Student: The target is methylated-DNA--protein-cysteine methyltransferase from Pyrococcus furiosus: MILEVRKFQVKNKAVYIGTLSEDKIFGIIFSIDEPEVIRHRIPTLINFLEKRLNKKLEIKEGNSGFSDVVFKTLIGKISNEEAAEFIEVSYLTKFERKLYIYLVENVKRGEVITYGELAKILNTSSRAVGAAVKRNPYPIIVPCHRVIGRKNPYLYTPKPEYKKFLLEVEGWTS

The starting nanobody, numbered sequentially along its chain, is: EVQLVESGGGVVQPGGSLRLSCAASGFNFGVSLMYWYRQAAGIERELIARIMPNGATSYVDSVKGRFTISRDNSENTMYLQMNSLRAEDTGLYYCAKIAGFTEGGRELIWGQGTLVTVSS

A model of the two together, with the target as the first chain:
């Protein structure tokens, strides 16, 4: 697998975007903090992928060009539907595919949906939606940041400042 | 609607060359990931080459160094330059794009194919 990490400027903030890929993107990580934050989070993403693929991964640093796809999605130059062509989905559960497809196709840039609304649509619980949103390996491309709590927009969000950043870039404020 | 139309197939001797074209319409070609597949008789279609919007390419080992995929985003057209053709390259050549993903996985949209015959 190729690990590509690149720095981008979004408005007045540096954003670091990392991708793990072969012919498609297997996982995305980003940071609005120091670049060392990506380095510390990459092993967690690798472990997640190794478990899903049931094999050890050999990682090489390189240039894939996939970080540009993620960046263009972030700034709205390509749609989530167009960007979804680039992600590897073979290791996702059927439920994850259903949830992520719905978000990519139906919750547009600048819009949001609640966990409860999404749970009703998918005939599942809000907690199941929250768990799948939390484990999303394709942040930005699959727009799980657009799923909010009705009273607390950052419900089930480990890093609320990252979700806030993504929503603000898209022109949404609570 | 998405349409993919392949052309440029024909009969060629071993060691010869062909250039295939794929005319695309009905989608934003300039931001899409595009593929060439081929199918020998009685075998499943196999991926042979992929090209990203920015021109980055990937090939299967059997065609590396012999085949070159390219694109012209202004003409909504993808190409496959095939050099040093061999008898095992005989088959139907398809261009393809990913339509989206479903609960069951990924779907592909295919052209009709163009026949390449490498005669000994």

Every structure and binding outcome here comes from computation rather than experiment.

What do the nanobody mutations p.Asn28Arg, p.Met52Leu and p.Asn54Glu do together?

Tutor: The modelled interface improves, and this mutant becomes the current lead. Where Asn28 hydrogen-bonds to target Glu82, Arg28 forms a salt bridge and also bonds to the backbone of target Lys77. Leu52 keeps methionine's contact with target Phe66 and adds Phe86. Position 54, previously without a steady partner, pairs with target Lys72, though binder Arg50 loses its hydrogen bond to the target's Asp23 backbone. Complementary charges and hydrophobic packing may both help, but their shares cannot be separated.

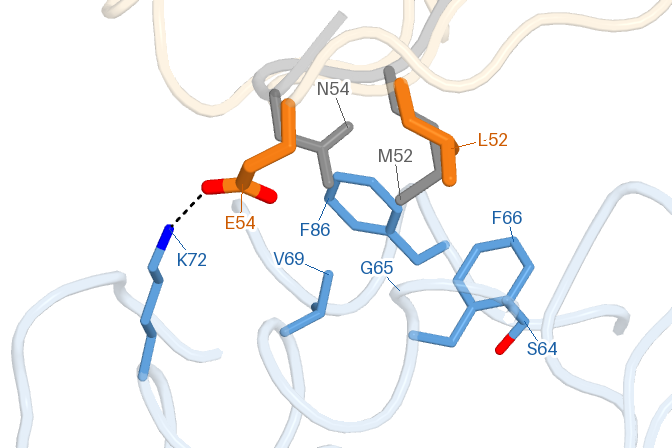
Mutations p.Met52Leu and p.Asn54Glu near target Phe66, Lys72 and Phe86, with old side chains gray, new ones orange and target residues blue. Throughout, dashed lines are the polar contacts of just the one model drawn; the text goes by what most predictions agree on, which may be fewer bonds.

Student: What if that lead takes p.Arg28Asn, p.Ala99Leu and p.Arg106His?

Tutor: The combination is predicted to be harmless but no better, so the lead stays. Asn28 retains just a hydrogen bond to target Glu82, and neither alanine nor leucine at 99 has a steady partner. His106 preserves arginine's hydrogen bonds to the target backbone at Ala84 and Ile87 and adds contact with Lys24, which may explain why little changes.

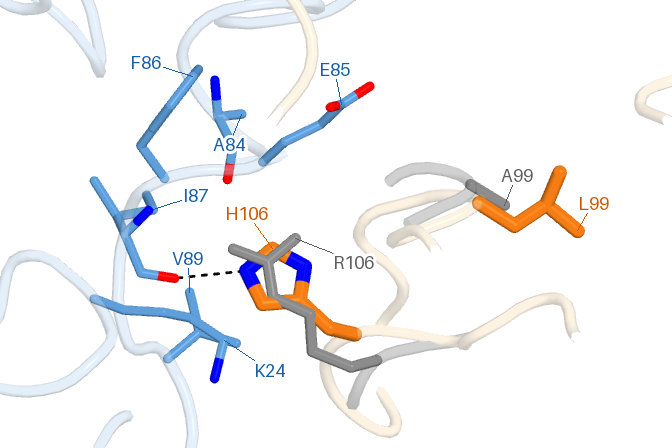
Mutations p.Arg106His and p.Ala99Leu, with target Lys24, Ala84, Glu85 and Ile87.

Student: How about p.Arg28Asn with p.Glu54Asp and p.Ala56Ile?

Tutor: That mutant ranks lower and is set aside. Ile56 rests against target Ser64, which alanine only grazes, but the salt bridges to target Glu82 and Lys72 both go. The shorter Asp54 sits near target Asp68, another negative charge. Since the previous mutant tolerates Asn28, position 54 is a reasonable suspect.

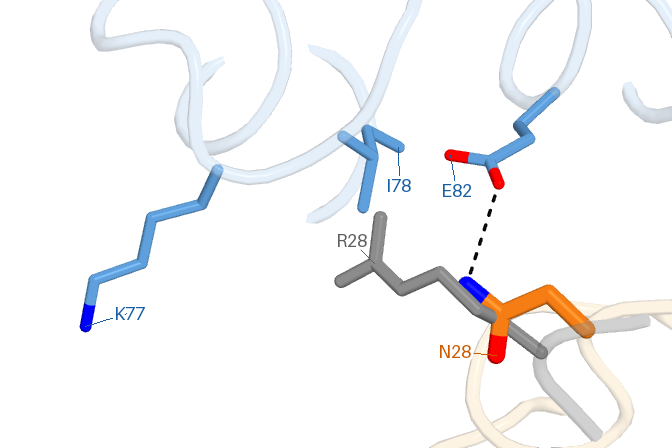
Mutation p.Arg28Asn beside target Lys77, Ile78 and Glu82.

Student: And p.Ala56Ile with p.Arg106Ser and p.Leu108Tyr?

Tutor: The modelled interaction gets much stronger, and all three enter the current lead. Ile56 again meets target Ser64. The small Ser106 gives up arginine's bonds to the target backbone at Ala84 and Ile87, while Tyr108 brushes target Lys24, where leucine has no steady contact. Elsewhere, binder Arg50 gains hydrogen bonds to the backbone of target Glu22 and Asp23, and binder Leu52 reaches target Gly65. Perhaps the nanobody settles more comfortably overall, but the contacts at the mutated positions hardly explain so large a gain.

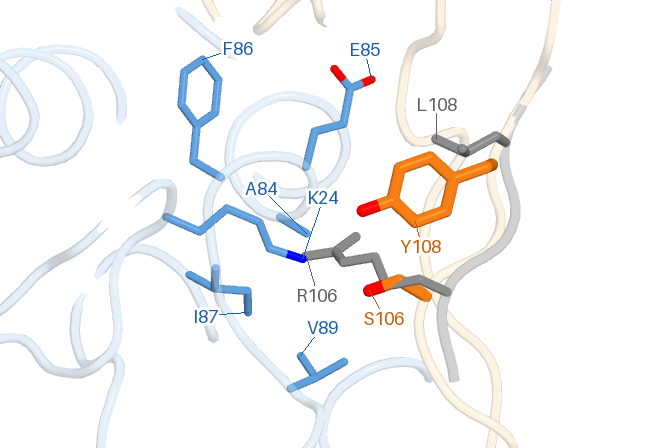
Mutations p.Arg106Ser and p.Leu108Tyr, with target Lys24, Ala84, Ile87 and Val89.

Student: What comes of p.Gly30Ser, p.Glu54Asn and p.Ser106Gln?

Tutor: They are predicted to be slightly harmful and are not kept. Position 30 has no steady contact either way. In this lead's model Glu54 lies near the like-charged target Asp68, and Asn54 makes a hydrogen bond there instead. Gln106 reaches further than serine, bonding to target Lys24 and the Ile87 backbone. Those gains may be offset by binder Arg50 losing its bonds to the target backbone.

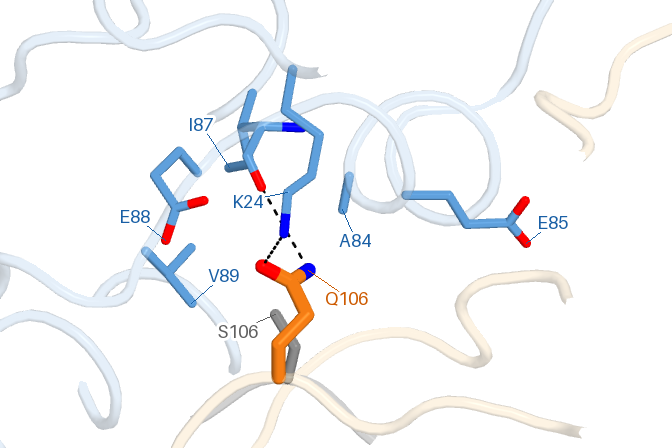
Mutation p.Ser106Gln among target Lys24, Ile87 and Val89.

Student: Suppose p.Glu54Asn comes with p.Ala99Leu and p.Ser106Asn.

Tutor: This mutant is predicted to bind worse, so the lead holds. Asn54 only skims target Gly65, and Leu99, like alanine, finds no lasting partner. Asn106 adds a bond to the target's Ile87 backbone that serine lacks, while binder Arg50 loses its bond to target Asp23. An added hydrogen bond evidently does not guarantee a better prediction.

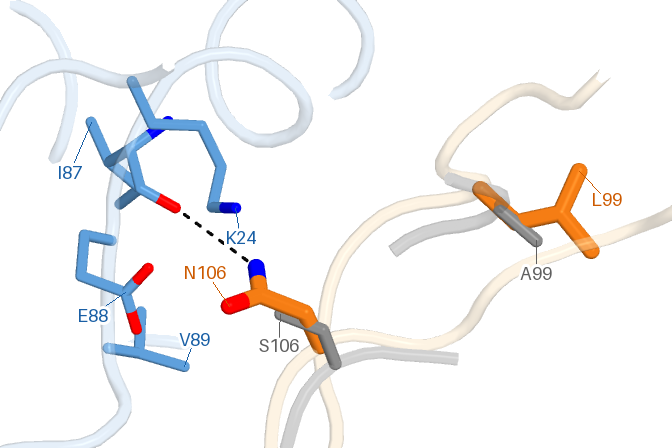
Mutations p.Ser106Asn and p.Ala99Leu, with target Lys24, Ile87 and Val89.

Student: What about p.Arg28Trp, p.Ile56Gln and p.Glu103Trp?

Tutor: The mutant ranks far lower and is dropped. In the lead, Arg28 pairs with target Glu82, Ile56 lies against target Ser64, and Glu103 contacts target Arg97 and Lys98. The mutant cannot be placed reliably, so its contacts are unknown. Replacing charged residues with bulky rings may disrupt the fit, but no single mutation can be blamed.

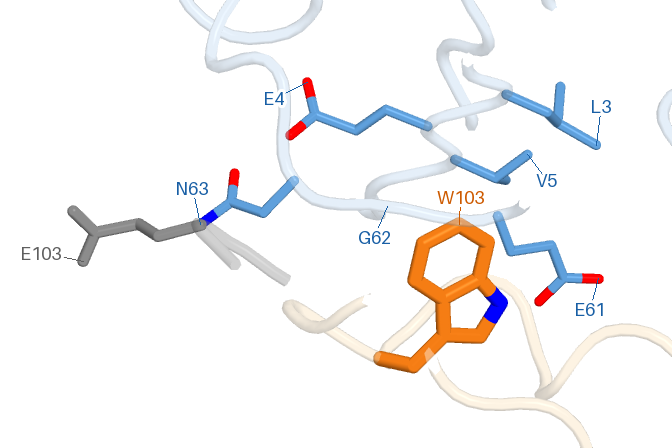
Mutation p.Glu103Trp, with the old binder overlaid on the new pose near target Leu3, Glu4 and Glu61.

Student: What does p.Arg50His do alone?

Tutor: It is predicted to be slightly helpful and joins the current lead. His50 stays against target Asp23 but gives up arginine's backbone bonds and its contact with target Phe66. Other binder residues step in: Tyr35 bonds to the target's Asp23 backbone, Leu33 meets target Phe66, and Tyr108 bonds to target Lys24. The compact ring may leave its neighbours more room to engage.

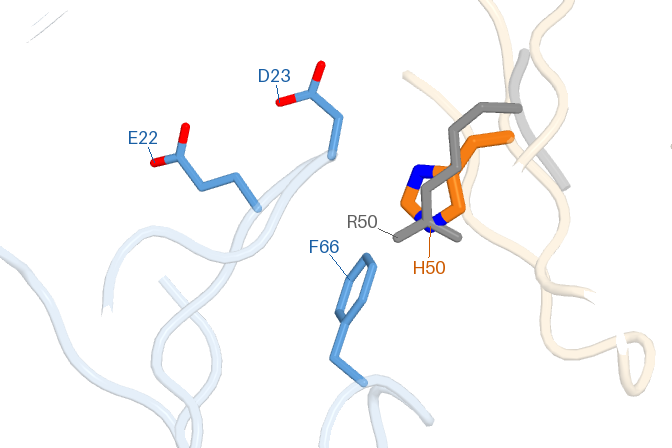
Mutation p.Arg50His beside target Glu22, Asp23 and Phe66.

Student: And p.Glu54Thr?

Tutor: The modelled interaction gets weaker, so glutamate stays. In the current lead, Glu54 again forms a salt bridge with target Lys72. Threonine, short and neutral, makes only glancing contact with target Asp68 and Lys72. This isolated change suggests that charge and reach matter here, consistent with the earlier mutants carrying aspartate or asparagine.

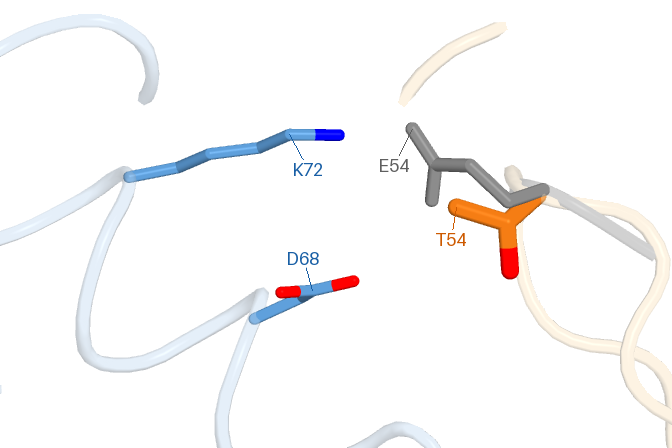
Mutation p.Glu54Thr near target Asp68 and Lys72.

Student: How does p.Arg28Asn fare by itself?

Tutor: It ranks about level, and the lead keeps arginine. The salt bridge to target Glu82 and the bond to the target's Lys77 backbone disappear, but asparagine's amide still hydrogen-bonds to Glu82. A neutral polar partner appears sufficient in this setting.

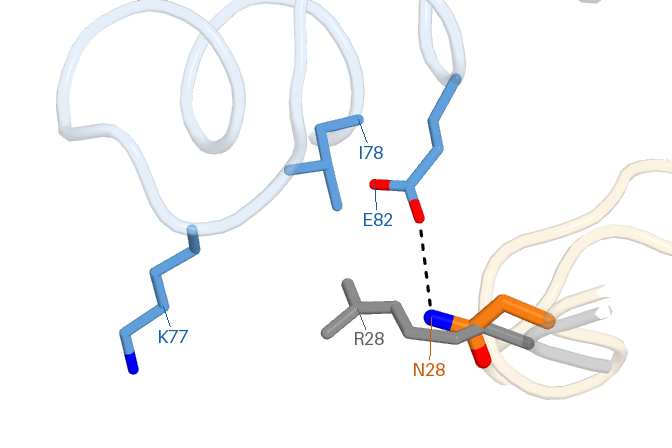
Mutation p.Arg28Asn with target Lys77, Ile78 and Glu82.

Student: What happens with p.His50Arg, p.Glu54Asn and p.Ser106Gln?

Tutor: The modelled interface deteriorates, and none is kept. Gln106 again bonds to target Lys24 and Ile87, but Asn54 forfeits the salt bridge to target Lys72. Arg50 only grazes target Asp23, which also loses binder Tyr35 and Leu47, and binder Leu33 leaves target Phe66. The single mutants at 50 and 54 suggest that both positions contribute to the decline.

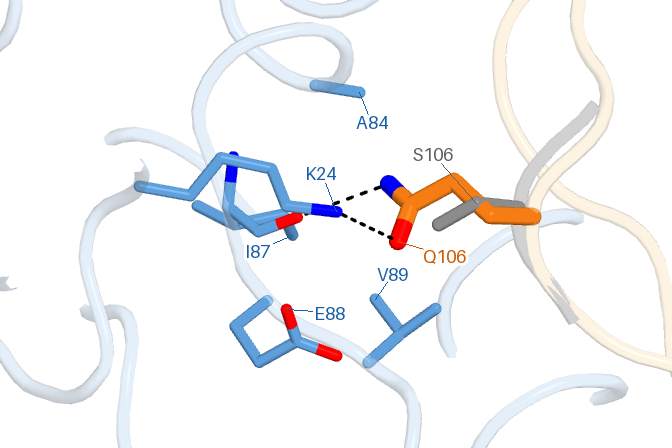
Mutation p.Ser106Gln near target Lys24, Ile87 and Val89.

Student: And restoring starting residues through p.Arg28Asn, p.His50Arg and p.Leu52Met?

Tutor: That is predicted to be very harmful, so the lead stands. Met52 keeps leucine's contacts and adds target Phe86, but here Asn28 scarcely reaches target Glu82. With Arg50 back, binder Leu33, Tyr35 and Leu47 lose the same contacts as before. Loosening two patches at once may cost more than the individual mutations would suggest.

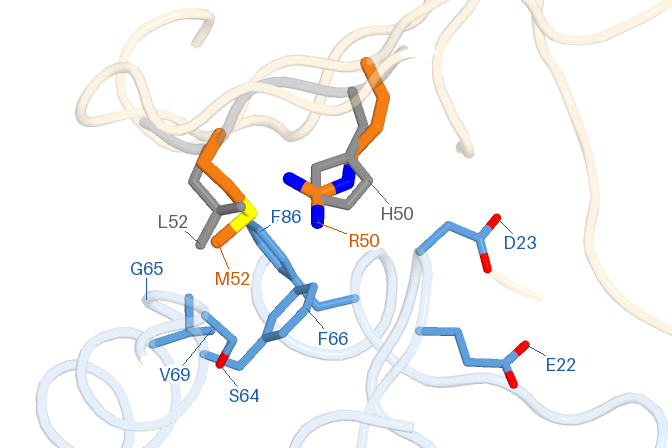
Mutations p.Leu52Met and p.His50Arg, with target Asp23, Gly65, Phe66 and Phe86.

Student: What is the effect of p.Glu103Val?

Tutor: Predicted binding is essentially unchanged, and Glu103 remains. Like glutamate, valine lies against target Lys94 and Lys98 and hydrogen-bonds through its own backbone to target Arg97. That bond needs no acidic side chain, so the charge seems dispensable despite the basic surroundings.

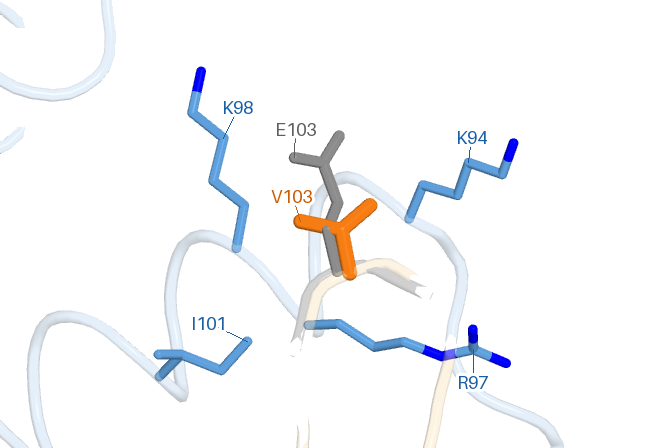
Mutation p.Glu103Val among target Lys94, Arg97 and Lys98.

Student: How about p.Val31Met, p.Leu52Asp and p.Ser106Trp?

Tutor: This mutant is predicted to bind far worse and is discarded. No dependable placement emerges to compare with the lead, where Val31 touches target Ile78, Leu52 covers target Gly65 and Phe66, and Ser106 skims target Lys24 and Val89. Burying aspartate against an aromatic ring could be costly, though the added bulk at 31 or 106 might also interfere.

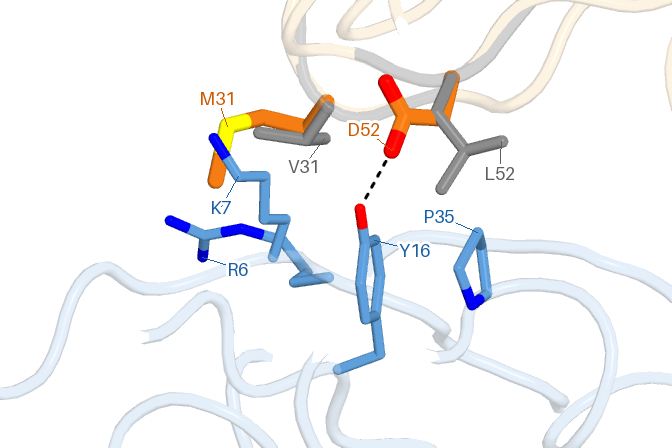
Mutations p.Leu52Asp and p.Val31Met, with the old binder overlaid on the new pose near target Arg6, Lys7 and Tyr16.

Student: What does p.Lys97Glu do?

Tutor: The modelled interface deteriorates sharply, so lysine stays. Binder Lys97 forms a salt bridge with target Glu85, and reversing its charge would put two acids face to face. The nanobody adopts a different pose, with Glu97 pairing with target Arg39. The original pair therefore looks like an anchor for this site.

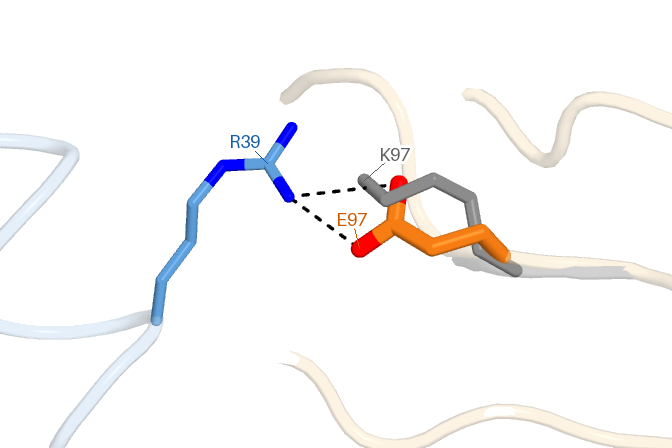
Mutation p.Lys97Glu and target Arg39, with the old binder overlaid on the new pose.

Student: And p.Arg28Asp?

Tutor: It ranks far lower and is not adopted. Arginine's links to target Lys77 and Glu82 vanish, and Asp28 finds no steady partner, probably because Glu82 repels it. The nanobody shifts, gaining contacts with target Ser64 and Asp68 but pulling its Val31, His50 and Leu52 off target Ile78, Asp23 and Phe66, respectively.

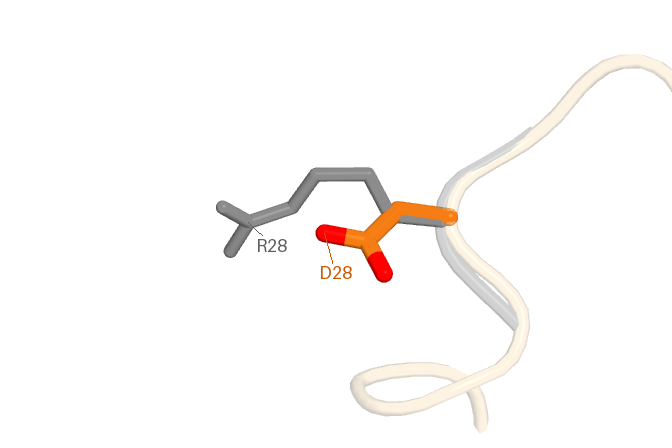
Mutation p.Arg28Asp, with the old binder overlaid on the new pose.

Student: What follows from p.Ile56Leu, p.Phe101Val and p.Glu103Trp?

Tutor: The modelled interaction gets much weaker, leaving the lead in place. Binder Phe101 nestles among target Ala84, Ile87, Val89, Arg97, Tyr100 and Ile101, of which valine reaches only Val89 and Ile101. Leu56 still contacts target Ser64, and Trp103 keeps the backbone bond to target Arg97. Underfilling that largely hydrophobic pocket is the likeliest cause, although no mutant isolates it.

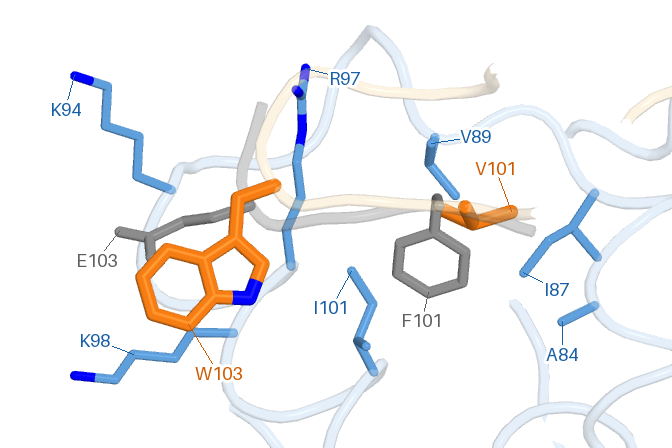
Mutations p.Phe101Val and p.Glu103Trp, with target Ile87, Val89, Arg97, Lys98 and Ile101.

Student: How does p.Val31His compare?

Tutor: It is predicted to be harmless, without any gain, so valine stays. Histidine leans on target Ile78 just as valine does, although binder Phe101 loses target Ala84 and binder Glu103 loses target Lys94. Position 31 seems able to accommodate a larger, more polar side chain.

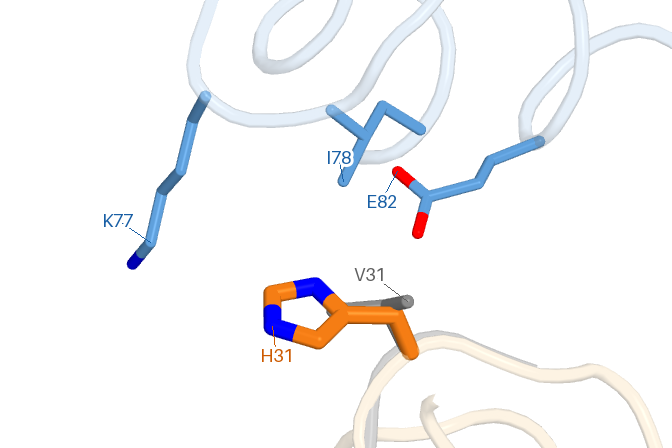
Mutation p.Val31His beside target Lys77, Ile78 and Glu82.

Student: What about p.Arg28Ile?

Tutor: The mutant is predicted to bind worse and is not kept. Isoleucine's side chain cannot replace arginine's polar bonds and only brushes target Glu82. Binder Val31 and Ile98 also lose contact with target Ile78 and Glu85, respectively. With asparagine tolerated alone and aspartate strongly disfavored, position 28 appears to need a hydrogen-bond donor that reaches Glu82.

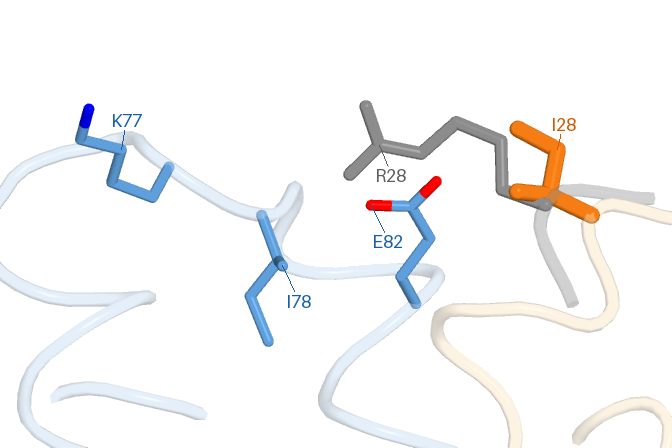
Mutation p.Arg28Ile near target Lys77, Ile78 and Glu82.

Student: Which design ranks highest overall?

Tutor: The current lead, which carries p.Asn28Arg, p.Arg50His, p.Met52Leu, p.Asn54Glu, p.Ala56Ile, p.Arg106Ser and p.Leu108Tyr. It is predicted to bind far better than the starting nanobody, with a confidently modelled interface. Its sequence is: EVQLVESGGGVVQPGGSLRLSCAASGFRFGVSLMYWYRQAAGIERELIAHILPEGITSYVDSVKGRFTISRDNSENTMYLQMNSLRAEDTGLYYCAKIAGFTEGGSEYIWGQGTLVTVSS

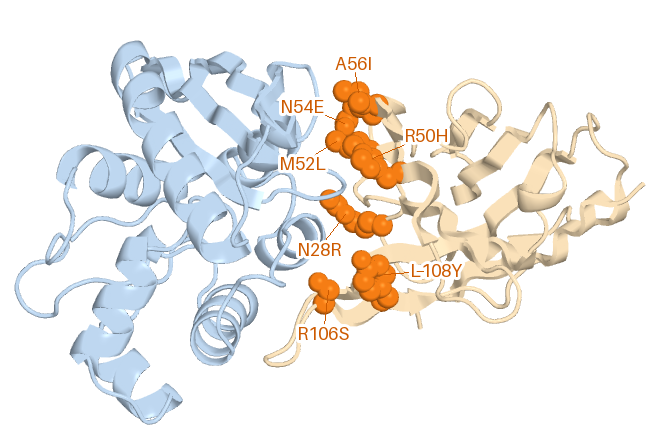
The whole final complex, with the target pale blue, the binder pale orange and side chains that differ from the start as orange spheres.

Student: So what does this target want from a binder?

Tutor: The predictions favor matched charges around hydrophobic contacts. Single mutations support Lys97 opposite target Glu85, Glu54 within reach of target Lys72, and arginine or asparagine at 28 facing target Glu82. They also slightly favor histidine over arginine at 50, beside target Asp23.

Evidence from combined mutations is less direct. It points to a large aromatic residue at 101 for the pocket around target Ile87 and Tyr100, and a hydrophobic one such as leucine at 52 against target Phe66. Binder Ile56, Ser106 and Tyr108 are strongly favored as a set. Binder Leu33 and Pro53 also cover target Phe86, though neither is varied, and there is some freedom at binder positions 31 and 103.

The predictions argue most clearly against acidic residues at binder positions 28 and 97. They also discourage a nonpolar side chain at 28, a short one at 54 and, more tentatively, a charge at 52 or a small residue at 101.